Target: the large ribosomal subunit protein uL13 from Archaea, possibly one domain of it. Its sequence: MEKIYVDADMAIVGRLGTFVAKQLLRGSEVVVINSEKAIISGNSKMVVDNIRTLRQKGGSSQKGPKFPKLTDRLLKRMIRGMLPWDRAKGRDAFKRLRCFEGNPLTEEEQKKVKKLEMKVPAKYTTLKKVIELI
Binder: a nanobody, the first reference. Its sequence: QVQLQESGGGLVQPGGSLTLSCAASGYTYSGGPMGWFRQAPGKENEGVAAIASVFGITTYADSVKGRFTISRDNAKDTVYLRMNSLKPEDTAIYYCASGGFLDLDPEDVRYWGQGTQVTVSS

In silico complex, binder last:
């Protein structure tokens, strides 16, 4: 089982999530760092409004918030949506994913970190900004 | 088994609009991204748009950005493609797809619909 480290700084969530999902489904363990710096294309109002359309406020349960309050949990939840959750392999793959805010890695782990090459869009919103505005 | 039923295709003039829909059945849980691919006569299958099952993260082919909008109604297990400002080059059979990824790679798609024809001509 391979362990893969990925830096989410300025990484577009859709492309980052596709890469991560494919590695997880191959059987790899994946660690994502700098989750708060991952981006979604678009200005902050548009991005937040789109996310709010899927958010459910209130409900029959009073336990815990439905929307993640931390960027690493938000990113992990977004990647969950890119896995075949209707299959055991998708659910098992998700168990091999860990996301962190900031960079908790040791010096040796840092040498293994991959930075995905992406063109930064002209307008983008970080996950940190999403949490602040939601 | 997952089954995908497309609807909403047809003939439209350039500059017109159509909305395609794709109803999915047979899911136990949300099965990951859903999307649309298209194939014009004599051309290869190309990805058009995809949407994730959580928070609606979307991807669009460059050729349709700003003109097409993908959306998802999880309560109905239905995905929509709103197509505006249609051009003759958008003429194709449009296929609903499930089980792929947001990179629009047709080789990763698990389930295909039967397709619906969209024709844009004067």
């Amino acid at each position: 089982m391979e362990k893969i480290y990925v830096d989410a700084d300025m990484a577009i969530v859709g492309r980052l999530g596709t890469f991560v999902a494919k590695q997880l489904l191959r059987g790899s363990e994946v660690v994502v760092i700098n989750s708060e710096k991952a981006i979604i294309s678009g200005n902050s109002k548009m991005v937040v409004d789109n996310i709010r359309t899927l958010r459910q406020k209130g409900g029959s349960s009073q336990k815990g918030p439905k929307f993640p309050k931390l960027t690493d949990r938000l990113l992990k939840r977004m990647i969950r949506g890119m896995l075949p959750w209707d299959r055991a392999k998708g659910r098992d793959a998700f168990k091999r994913l860990r996301c962190f805010e900031g960079n908790p890695l040791t010096e040796e782990e840092q040498k293994k970190v991959k930075k995905l090459e992406m063109k930064v869009p002209a307008k983008y919103t970080t996950l940190k900004k999403v949490i602040e505005l939601i | 088994q997952v089954q995908l039923q497309e609807s909403g295709g047809g003939l439209v003039q350039p500059g017109g609009s159509l909305t395609l829909s794709c109803a999915a059945s047979g899911y136990t849980y949300s099965g990951g991204p859903m999307g649309w691919f298209r194939q014009a006569p004599g051309k290869e299958n190309e990805g058009v748009a995809a949407i994730a099952s959580v928070f609606g993260i979307t991807t669009y082919a460059d050729s349709v950005k700003g003109r097409f909008t993908i959306s998802r109604d999880n309560a109905k297990d239905t995905v929509y493609l709103r197509m505006n400002s249609l051009k003759p080059e958008d003429t194709a059979i449009y296929y609903c797809a499930s089980g792929g990824f947001l990179d629009l790679d047709p080789e990763d798609v698990r389930y295909w619909g039967q397709g619906t024809q969209v024709t844009v001509s004067s």
Every structure and every outcome here is computed, not measured: whether a design counts as a better or worse binder is judged from the interface in its predicted structure.

### Step 1: Ser30 to Gly with Arg110 to Glu

Problem: Two swaps arrive together. In the binder's CDR1, Ser30 forms backbone-to-backbone hydrogen bonds with target Trp85 and Asp86. In CDR3, Arg110 has no steady contact with the target. What happens when Ser30 becomes Gly and Arg110 becomes Glu?

Solution: Predicted binding is improved, and both swaps are carried forward. Gly30 keeps the backbone bonds, which need no side chain. Glu110 forms salt bridges with target Arg87 and Lys89, and the binder's Thr28 gains a hydrogen bond to target Asp86. The new charge pairing probably helps, but the swaps came together, so neither can claim the gain.

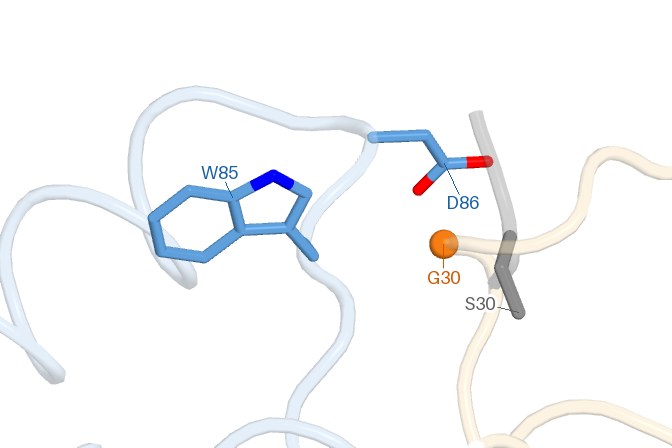
Ser30 to Gly, with the old side chain in gray, the new residue in orange and target residues Trp85 and Asp86 in blue. These views use one predicted model apiece and draw its polar contacts as dashes; the discussion ignores those that don't recur across predictions.

### Step 2: Gly32 to Val

Problem: Gly32, also in CDR1, only grazes target Gly81, Leu83 and Pro84. Does a branched, greasy side chain make more of this spot?

Solution: The swap is predicted to be strongly deleterious, and the reference stays as it was. Val32 does rest against target Pro84, but Thr28 loses its hydrogen bond to Asp86, and Gly30 loses its backbone bond with Trp85. The likely reason is size: the added bulk seems to disturb the neighboring contacts.

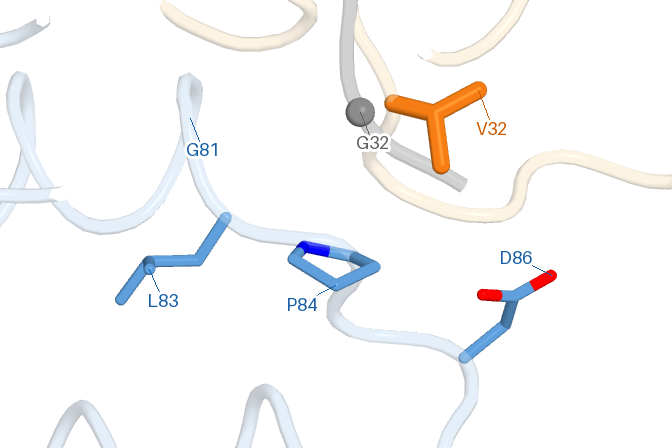
Gly32 to Val, drawn with target residues Gly81, Leu83, Pro84 and Asp86.

### Step 3: Glu110 to Ala

Problem: Glu110 holds salt bridges with target Arg87 and Lys89. What does the design lose if the charge is removed and a small Ala takes its place?

Solution: By the model, the design is less likely to bind, so Glu110 remains in the reference. Ala110 makes no steady contact with the target. An uncharged methyl group cannot replace a salt bridge, which probably explains the drop. This test isolates the value of Glu over Ala, though not of Glu over the original Arg.

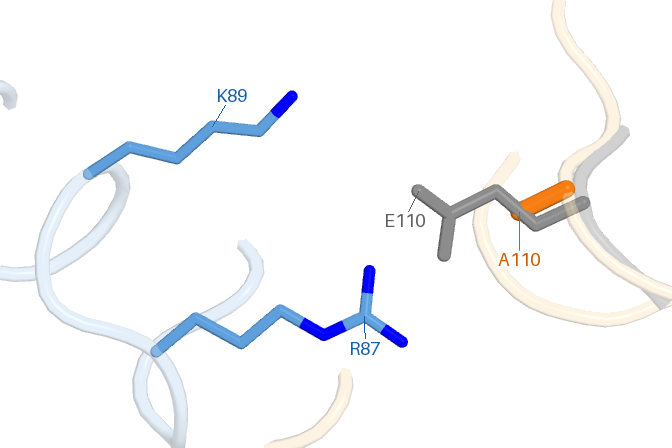
Glu110 to Ala, drawn with target residues Arg87 and Lys89.

### Step 4: Gly30 to Phe

Problem: Gly30 meets target Trp85 and Asp86 through its backbone alone. Can a large aromatic side chain add to that?

Solution: Predicted binding is about unchanged, and the reference keeps Gly30. Phe30 retains both backbone bonds and lies against Trp85, an aromatic neighbor, while Thr28 loses its hydrogen bond to Asp86. The gain and the loss may roughly cancel.

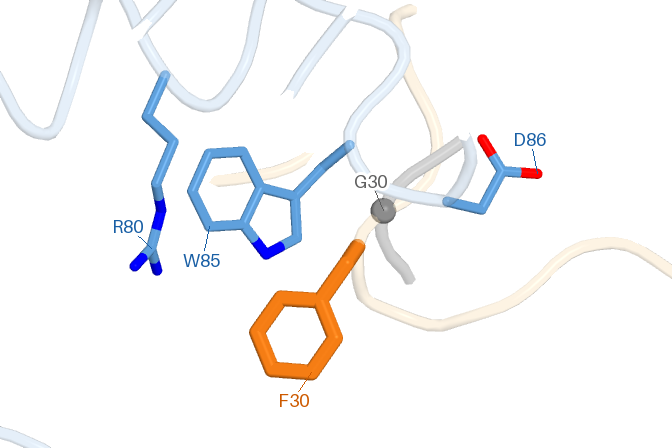
Gly30 to Phe, drawn with target residues Arg80, Trp85 and Asp86.

### Step 5: Phe55 to Trp

Problem: In CDR2, Phe55 rests on target Phe67, Leu74, Arg77 and Met78. Is a still larger aromatic ring a better match?

Solution: This swap is predicted to be deleterious, and Phe55 stays. Trp55 keeps its contacts with Phe67 and Arg77 and adds Pro68, but it gives up Leu74 and Met78. The bigger ring probably fits this patch less well.

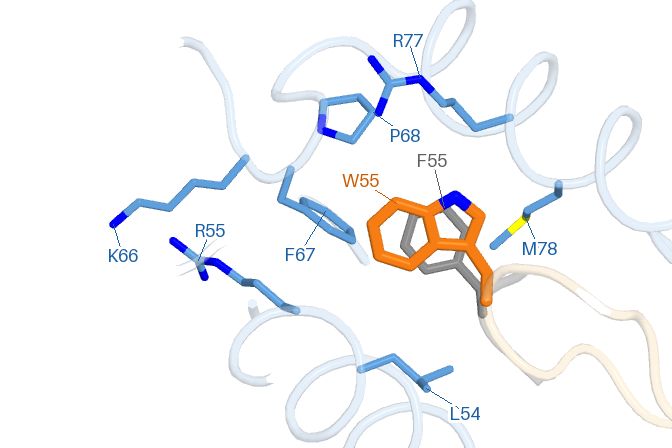
Phe55 to Trp, drawn with target residues Leu54, Arg55, Lys66, Phe67, Pro68, Arg77 and Met78.

### Step 6: Ile57 to Val

Problem: Ile57, in CDR2, sits against target Met78 and Met82. Val is the same kind of side chain, one carbon shorter. Does that carbon matter?

Solution: It seems to: predicted binding is reduced, and Ile57 is kept. Val57 still touches both methionines, so the list of contacts does not explain the result. A smaller greasy surface is the likeliest reason.

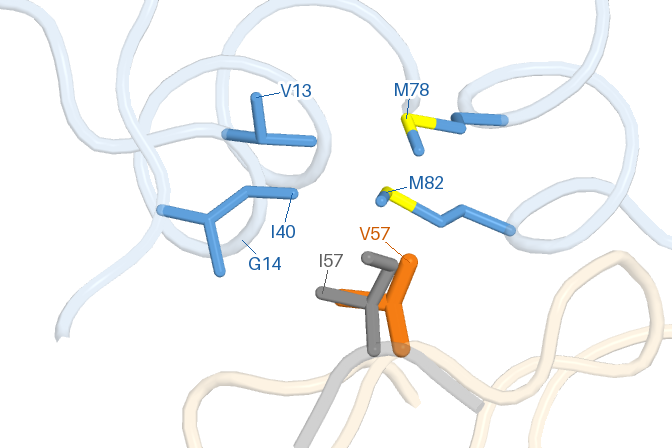
Ile57 to Val, drawn with target residues Val13, Gly14, Ile40, Met78 and Met82.

### Step 7: Asp103 to Ala

Problem: Asp103, in CDR3, lies against target Thr18 and forms a salt bridge with target Lys22. The binder's Asp108 also pairs with that lysine. Can Asp103 be spared?

Solution: Apparently not. By the model, the design is far less likely to bind, and the reference is unchanged. Ala103 only brushes Thr18 and Lys22. The binder's Asp105 picks up a salt bridge with Lys22, yet Phe101 loses its contacts with target Ala21 and Lys22, and Thr28 loses its bond to Asp86. Losing the negative charge at 103 is probably a large part of the cost.

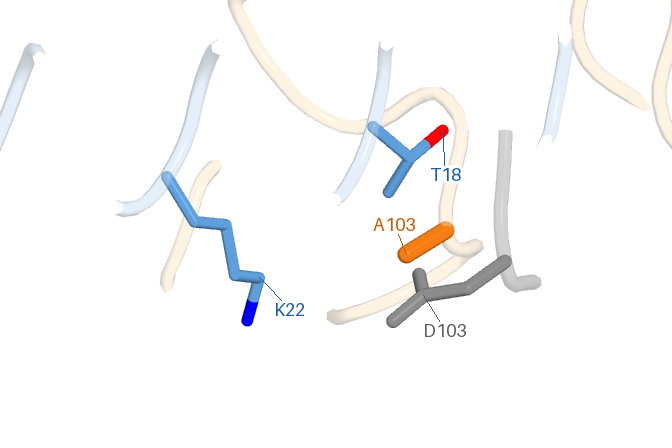
Asp103 to Ala, drawn with target residues Thr18 and Lys22.

### Step 8: Phe55 to Ile

Problem: Return to Phe55, on its patch of Phe67, Leu74, Arg77 and Met78. What if the ring gives way to a smaller, branched aliphatic chain?

Solution: Predicted binding is improved, and Ile55 enters the reference. It keeps Arg77 and Met78, drops Phe67 and Leu74, and reaches target Ile51. The binder's Ile57 also gains contact with target Val47. A compact greasy side chain seems to suit this patch better than an aromatic ring.

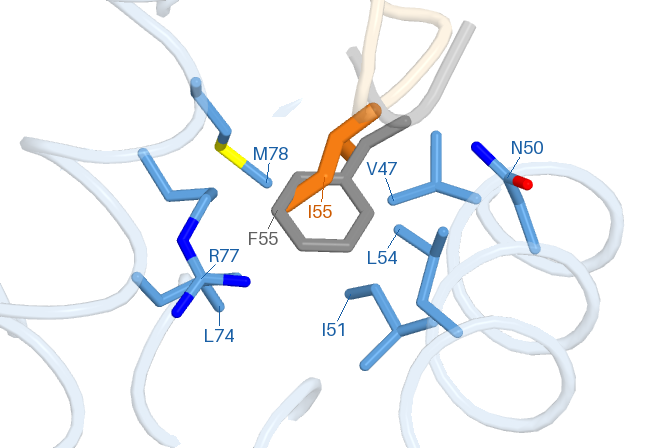
Phe55 to Ile, drawn with target residues Val47, Asn50, Ile51, Leu54, Leu74, Arg77 and Met78.

### Step 9: Gly32 to Tyr with Gly56 to Arg

Problem: Two glycines change at once. Gly32 grazes target Gly81, Leu83 and Pro84; Gly56, in CDR2, grazes target Met46 and Asn50. What do Tyr32 and Arg56 do?

Solution: Together they are predicted to be strongly deleterious, and neither is kept. Tyr32 rests on Pro84 and Asp86, while Arg56 merely skims target Leu54. Thr28 loses its hydrogen bond, and Gly30 loses both of its backbone bonds. Bulk at position 32 may again be to blame, but the pair does not show how much Arg56 contributes.

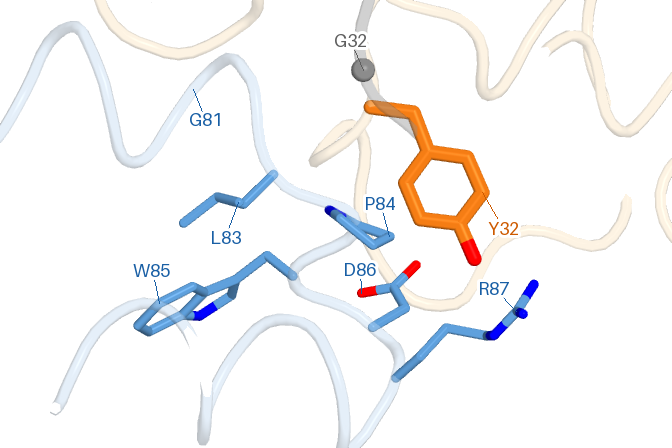
Gly32 to Tyr, drawn with target residues Gly81, Leu83, Pro84, Trp85, Asp86 and Arg87.

### Step 10: Gly32 to Asp

Problem: Now Gly32 changes alone, to a small side chain with a negative charge. Its starting contacts are the same light ones with Gly81, Leu83 and Pro84. Does Asp fit?

Solution: Predicted binding is sharply reduced, and Gly32 stays. Asp32 touches Pro84, but the Thr28 bond and both Gly30 backbone bonds disappear. Even a modest side chain seems to be too much here.

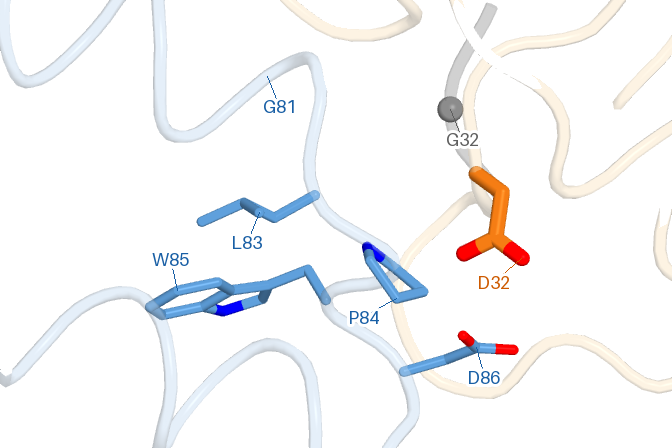
Gly32 to Asp, drawn with target residues Gly81, Leu83, Pro84, Trp85 and Asp86.

### Step 11: Ile57 to Ala

Problem: In the current reference, Ile57 touches target Val13, Val47, Met78 and Met82. What remains if it is cut back to Ala?

Solution: The design is far less likely to bind, by the model, and Ile57 is retained. The prediction does not place Ala57 firmly enough for its contacts to be read. The loss of greasy surface is a reasonable explanation, in line with the milder drop for Val.

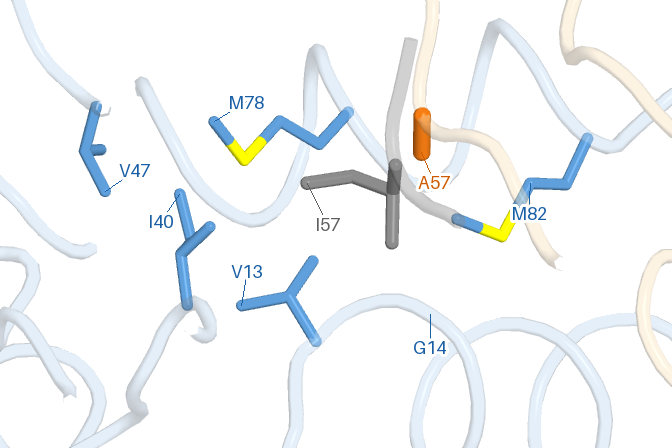
Ile57 to Ala, drawn with target residues Val13, Gly14, Ile40, Val47, Met78 and Met82.

### Step 12: Gly31 to Glu

Problem: Gly31, in CDR1, lightly touches target Leu83, Pro84 and Asp86. How does a long, negatively charged side chain fare?

Solution: The swap is predicted to be deleterious, so Gly31 stays. Glu31 only skims Trp85. Around it, contacts are traded: Tyr27 now lies against Asp86, and the backbones of Thr28 and Tyr29 bond to Asp86, while Thr28's earlier bond and Gly30's bond with Trp85 are lost. These changes do not clearly explain the drop, though a negative charge near Asp86 may be unwelcome.

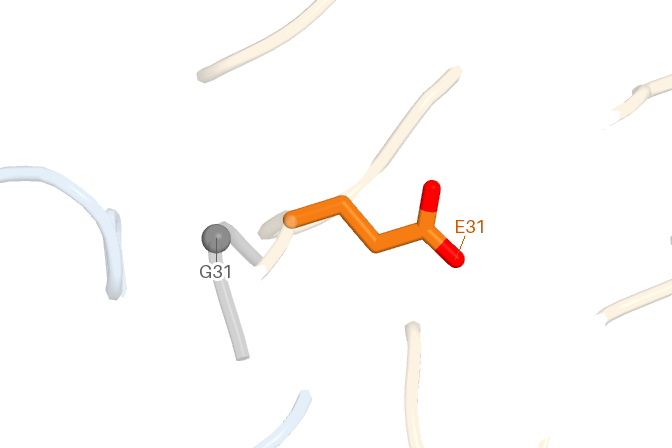
Gly31 to Glu, with the old binder laid onto the new pose and no target residue close enough to be drawn.

### Step 13: Thr28 to Tyr

Problem: Thr28, in CDR1, hydrogen-bonds to target Asp86. Tyr also carries a hydroxyl, on a much larger side chain. Can it take over?

Solution: It does not, and predicted binding falls by a wide margin; the reference keeps Thr28. Tyr28 finds no steady contact. Both Gly30 backbone bonds vanish, as does Ile57's contact with Val47, although the binder's Tyr111 gains a hydrogen bond to target Arg87. The larger side chain probably disrupts this part of the interface.

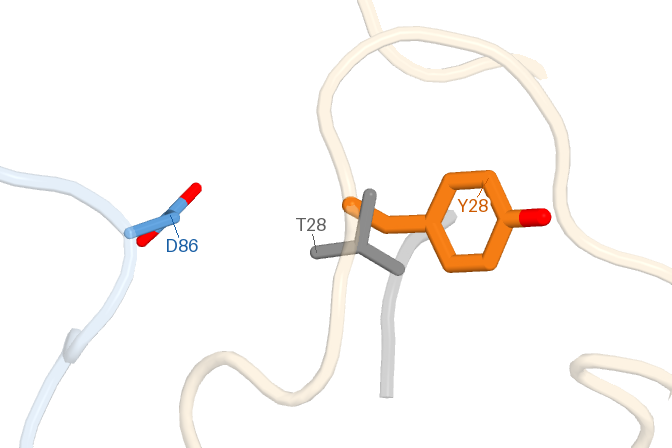
Thr28 to Tyr, drawn with target residue Asp86.

### Step 14: Ala52 to Gln

Problem: Ala52, in CDR2, lightly touches target Gly81 and Met82. Does a longer, polar side chain earn its place?

Solution: It is predicted to be strongly deleterious, and Ala52 remains. Gln52 does hydrogen-bond to the backbone of Met78 and rest on Gly81. But the neighboring Ser53 loses its hydrogen bonds with Gly81, and Ile57 loses Val47. The extra length probably costs more contact than it adds.

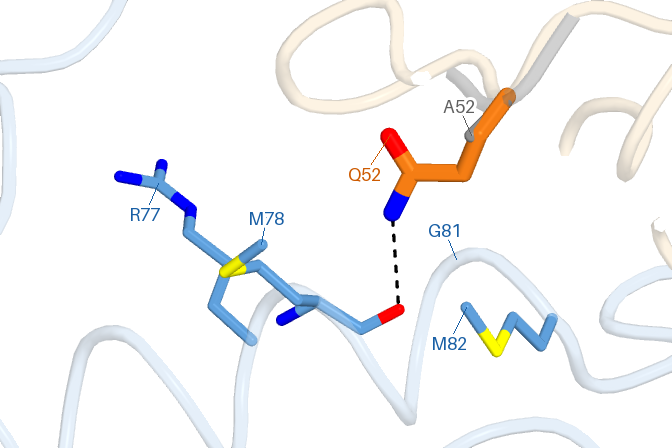
Ala52 to Gln, with the old binder laid onto the new pose and target residues Arg77, Met78, Gly81 and Met82 drawn.

### Step 15: Gly99 to Asn

Problem: Gly99, in CDR3, has no steady contact with the target. What can a short polar side chain do there?

Solution: The swap is predicted to be beneficial, and Asn99 joins the reference. It rests on target Pro84 and hydrogen-bonds to Asp86. Tyr27 now meets Asp86, and Tyr29 meets Trp85 and Arg91. Thr28's hydrogen bond and Gly30's bond with Trp85 are lost, but the new polar contact and its neighbors probably outweigh them.

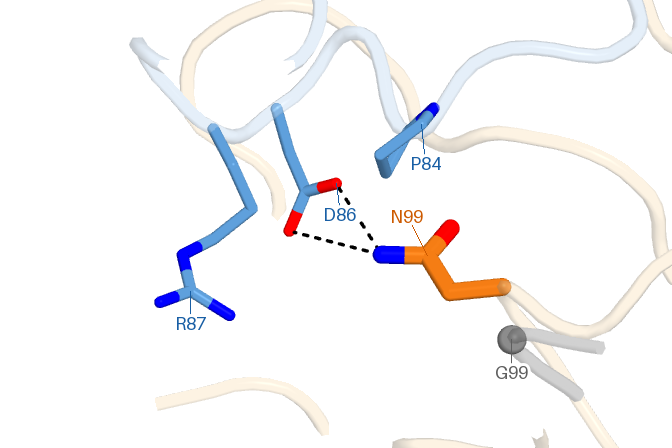
Gly99 to Asn, drawn with target residues Pro84, Asp86 and Arg87.

### Step 16: Ile55 to Gln

Problem: Ile55 rests on target Ile51, Arg77 and Met78. Does a polar side chain of similar length hold the same ground?

Solution: Predicted binding is reduced, and Ile55 stays. Gln55 touches Phe67, Leu74, Arg77 and Met78 but loses Ile51. More neighbors do not make up for it, probably because a polar group is a poor match for a largely greasy patch.

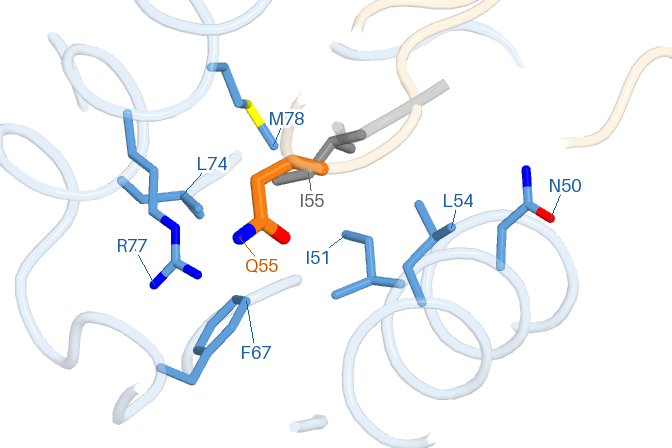
Ile55 to Gln, drawn with target residues Asn50, Ile51, Leu54, Phe67, Leu74, Arg77 and Met78.

### What uL13 wants from a binder

The best design is the reference left after the last step, with Gly30, Ile55, Asn99 and Glu110. It is predicted to bind far better than the starting nanobody. Its sequence: QVQLQESGGGLVQPGGSLTLSCAASGYTYGGGPMGWFRQAPGKENEGVAAIASVIGITTYADSVKGRFTISRDNAKDTVYLRMNSLKPEDTAIYYCASNGFLDLDPEDVEYWGQGTQVTVSS

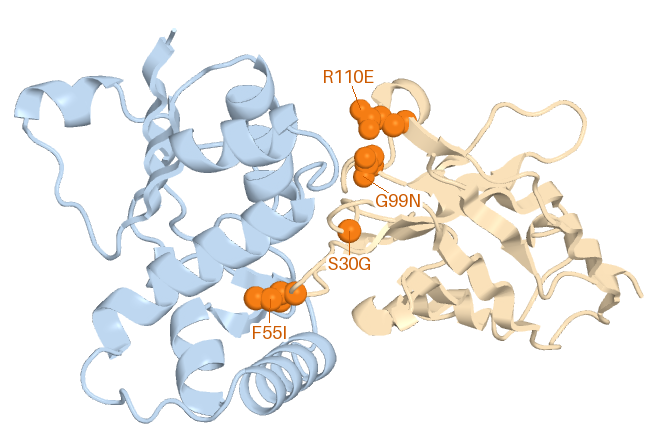
The whole final complex, with the target in pale blue, the binder in pale orange and the side chains that differ from the start as orange spheres.

The predictions favor a greasy CDR2 center. Position 55 wants a compact aliphatic side chain: Ile does better than Phe, while Trp and Gln each fall short of the reference they are tried on. Position 57 wants the full size of Ile against Val13, Ile40, Val47, Met78 and Met82, since Val is worse and Ala much worse.

They also favor charges that oppose the target's. Asp103 pairs with Lys22, and its loss is costly. Glu110 pairs with Arg87 and Lys89 and beats Ala, though its advantage over Arg was only seen alongside another swap. Asn99 suits the spot beside Pro84 and Asp86.

Small residues matter where the chains run close. Gly32 tolerates none of the side chains tried, though Tyr came with a second swap. Ala52 should not grow to Gln, nor Thr28 to Tyr, and Glu is unwelcome at 31. Position 30 is more forgiving: Gly and Phe come out about equal. Phe101, Leu102 and Asp108 also touch the target in the final model, but no swap tests them, so their importance remains open.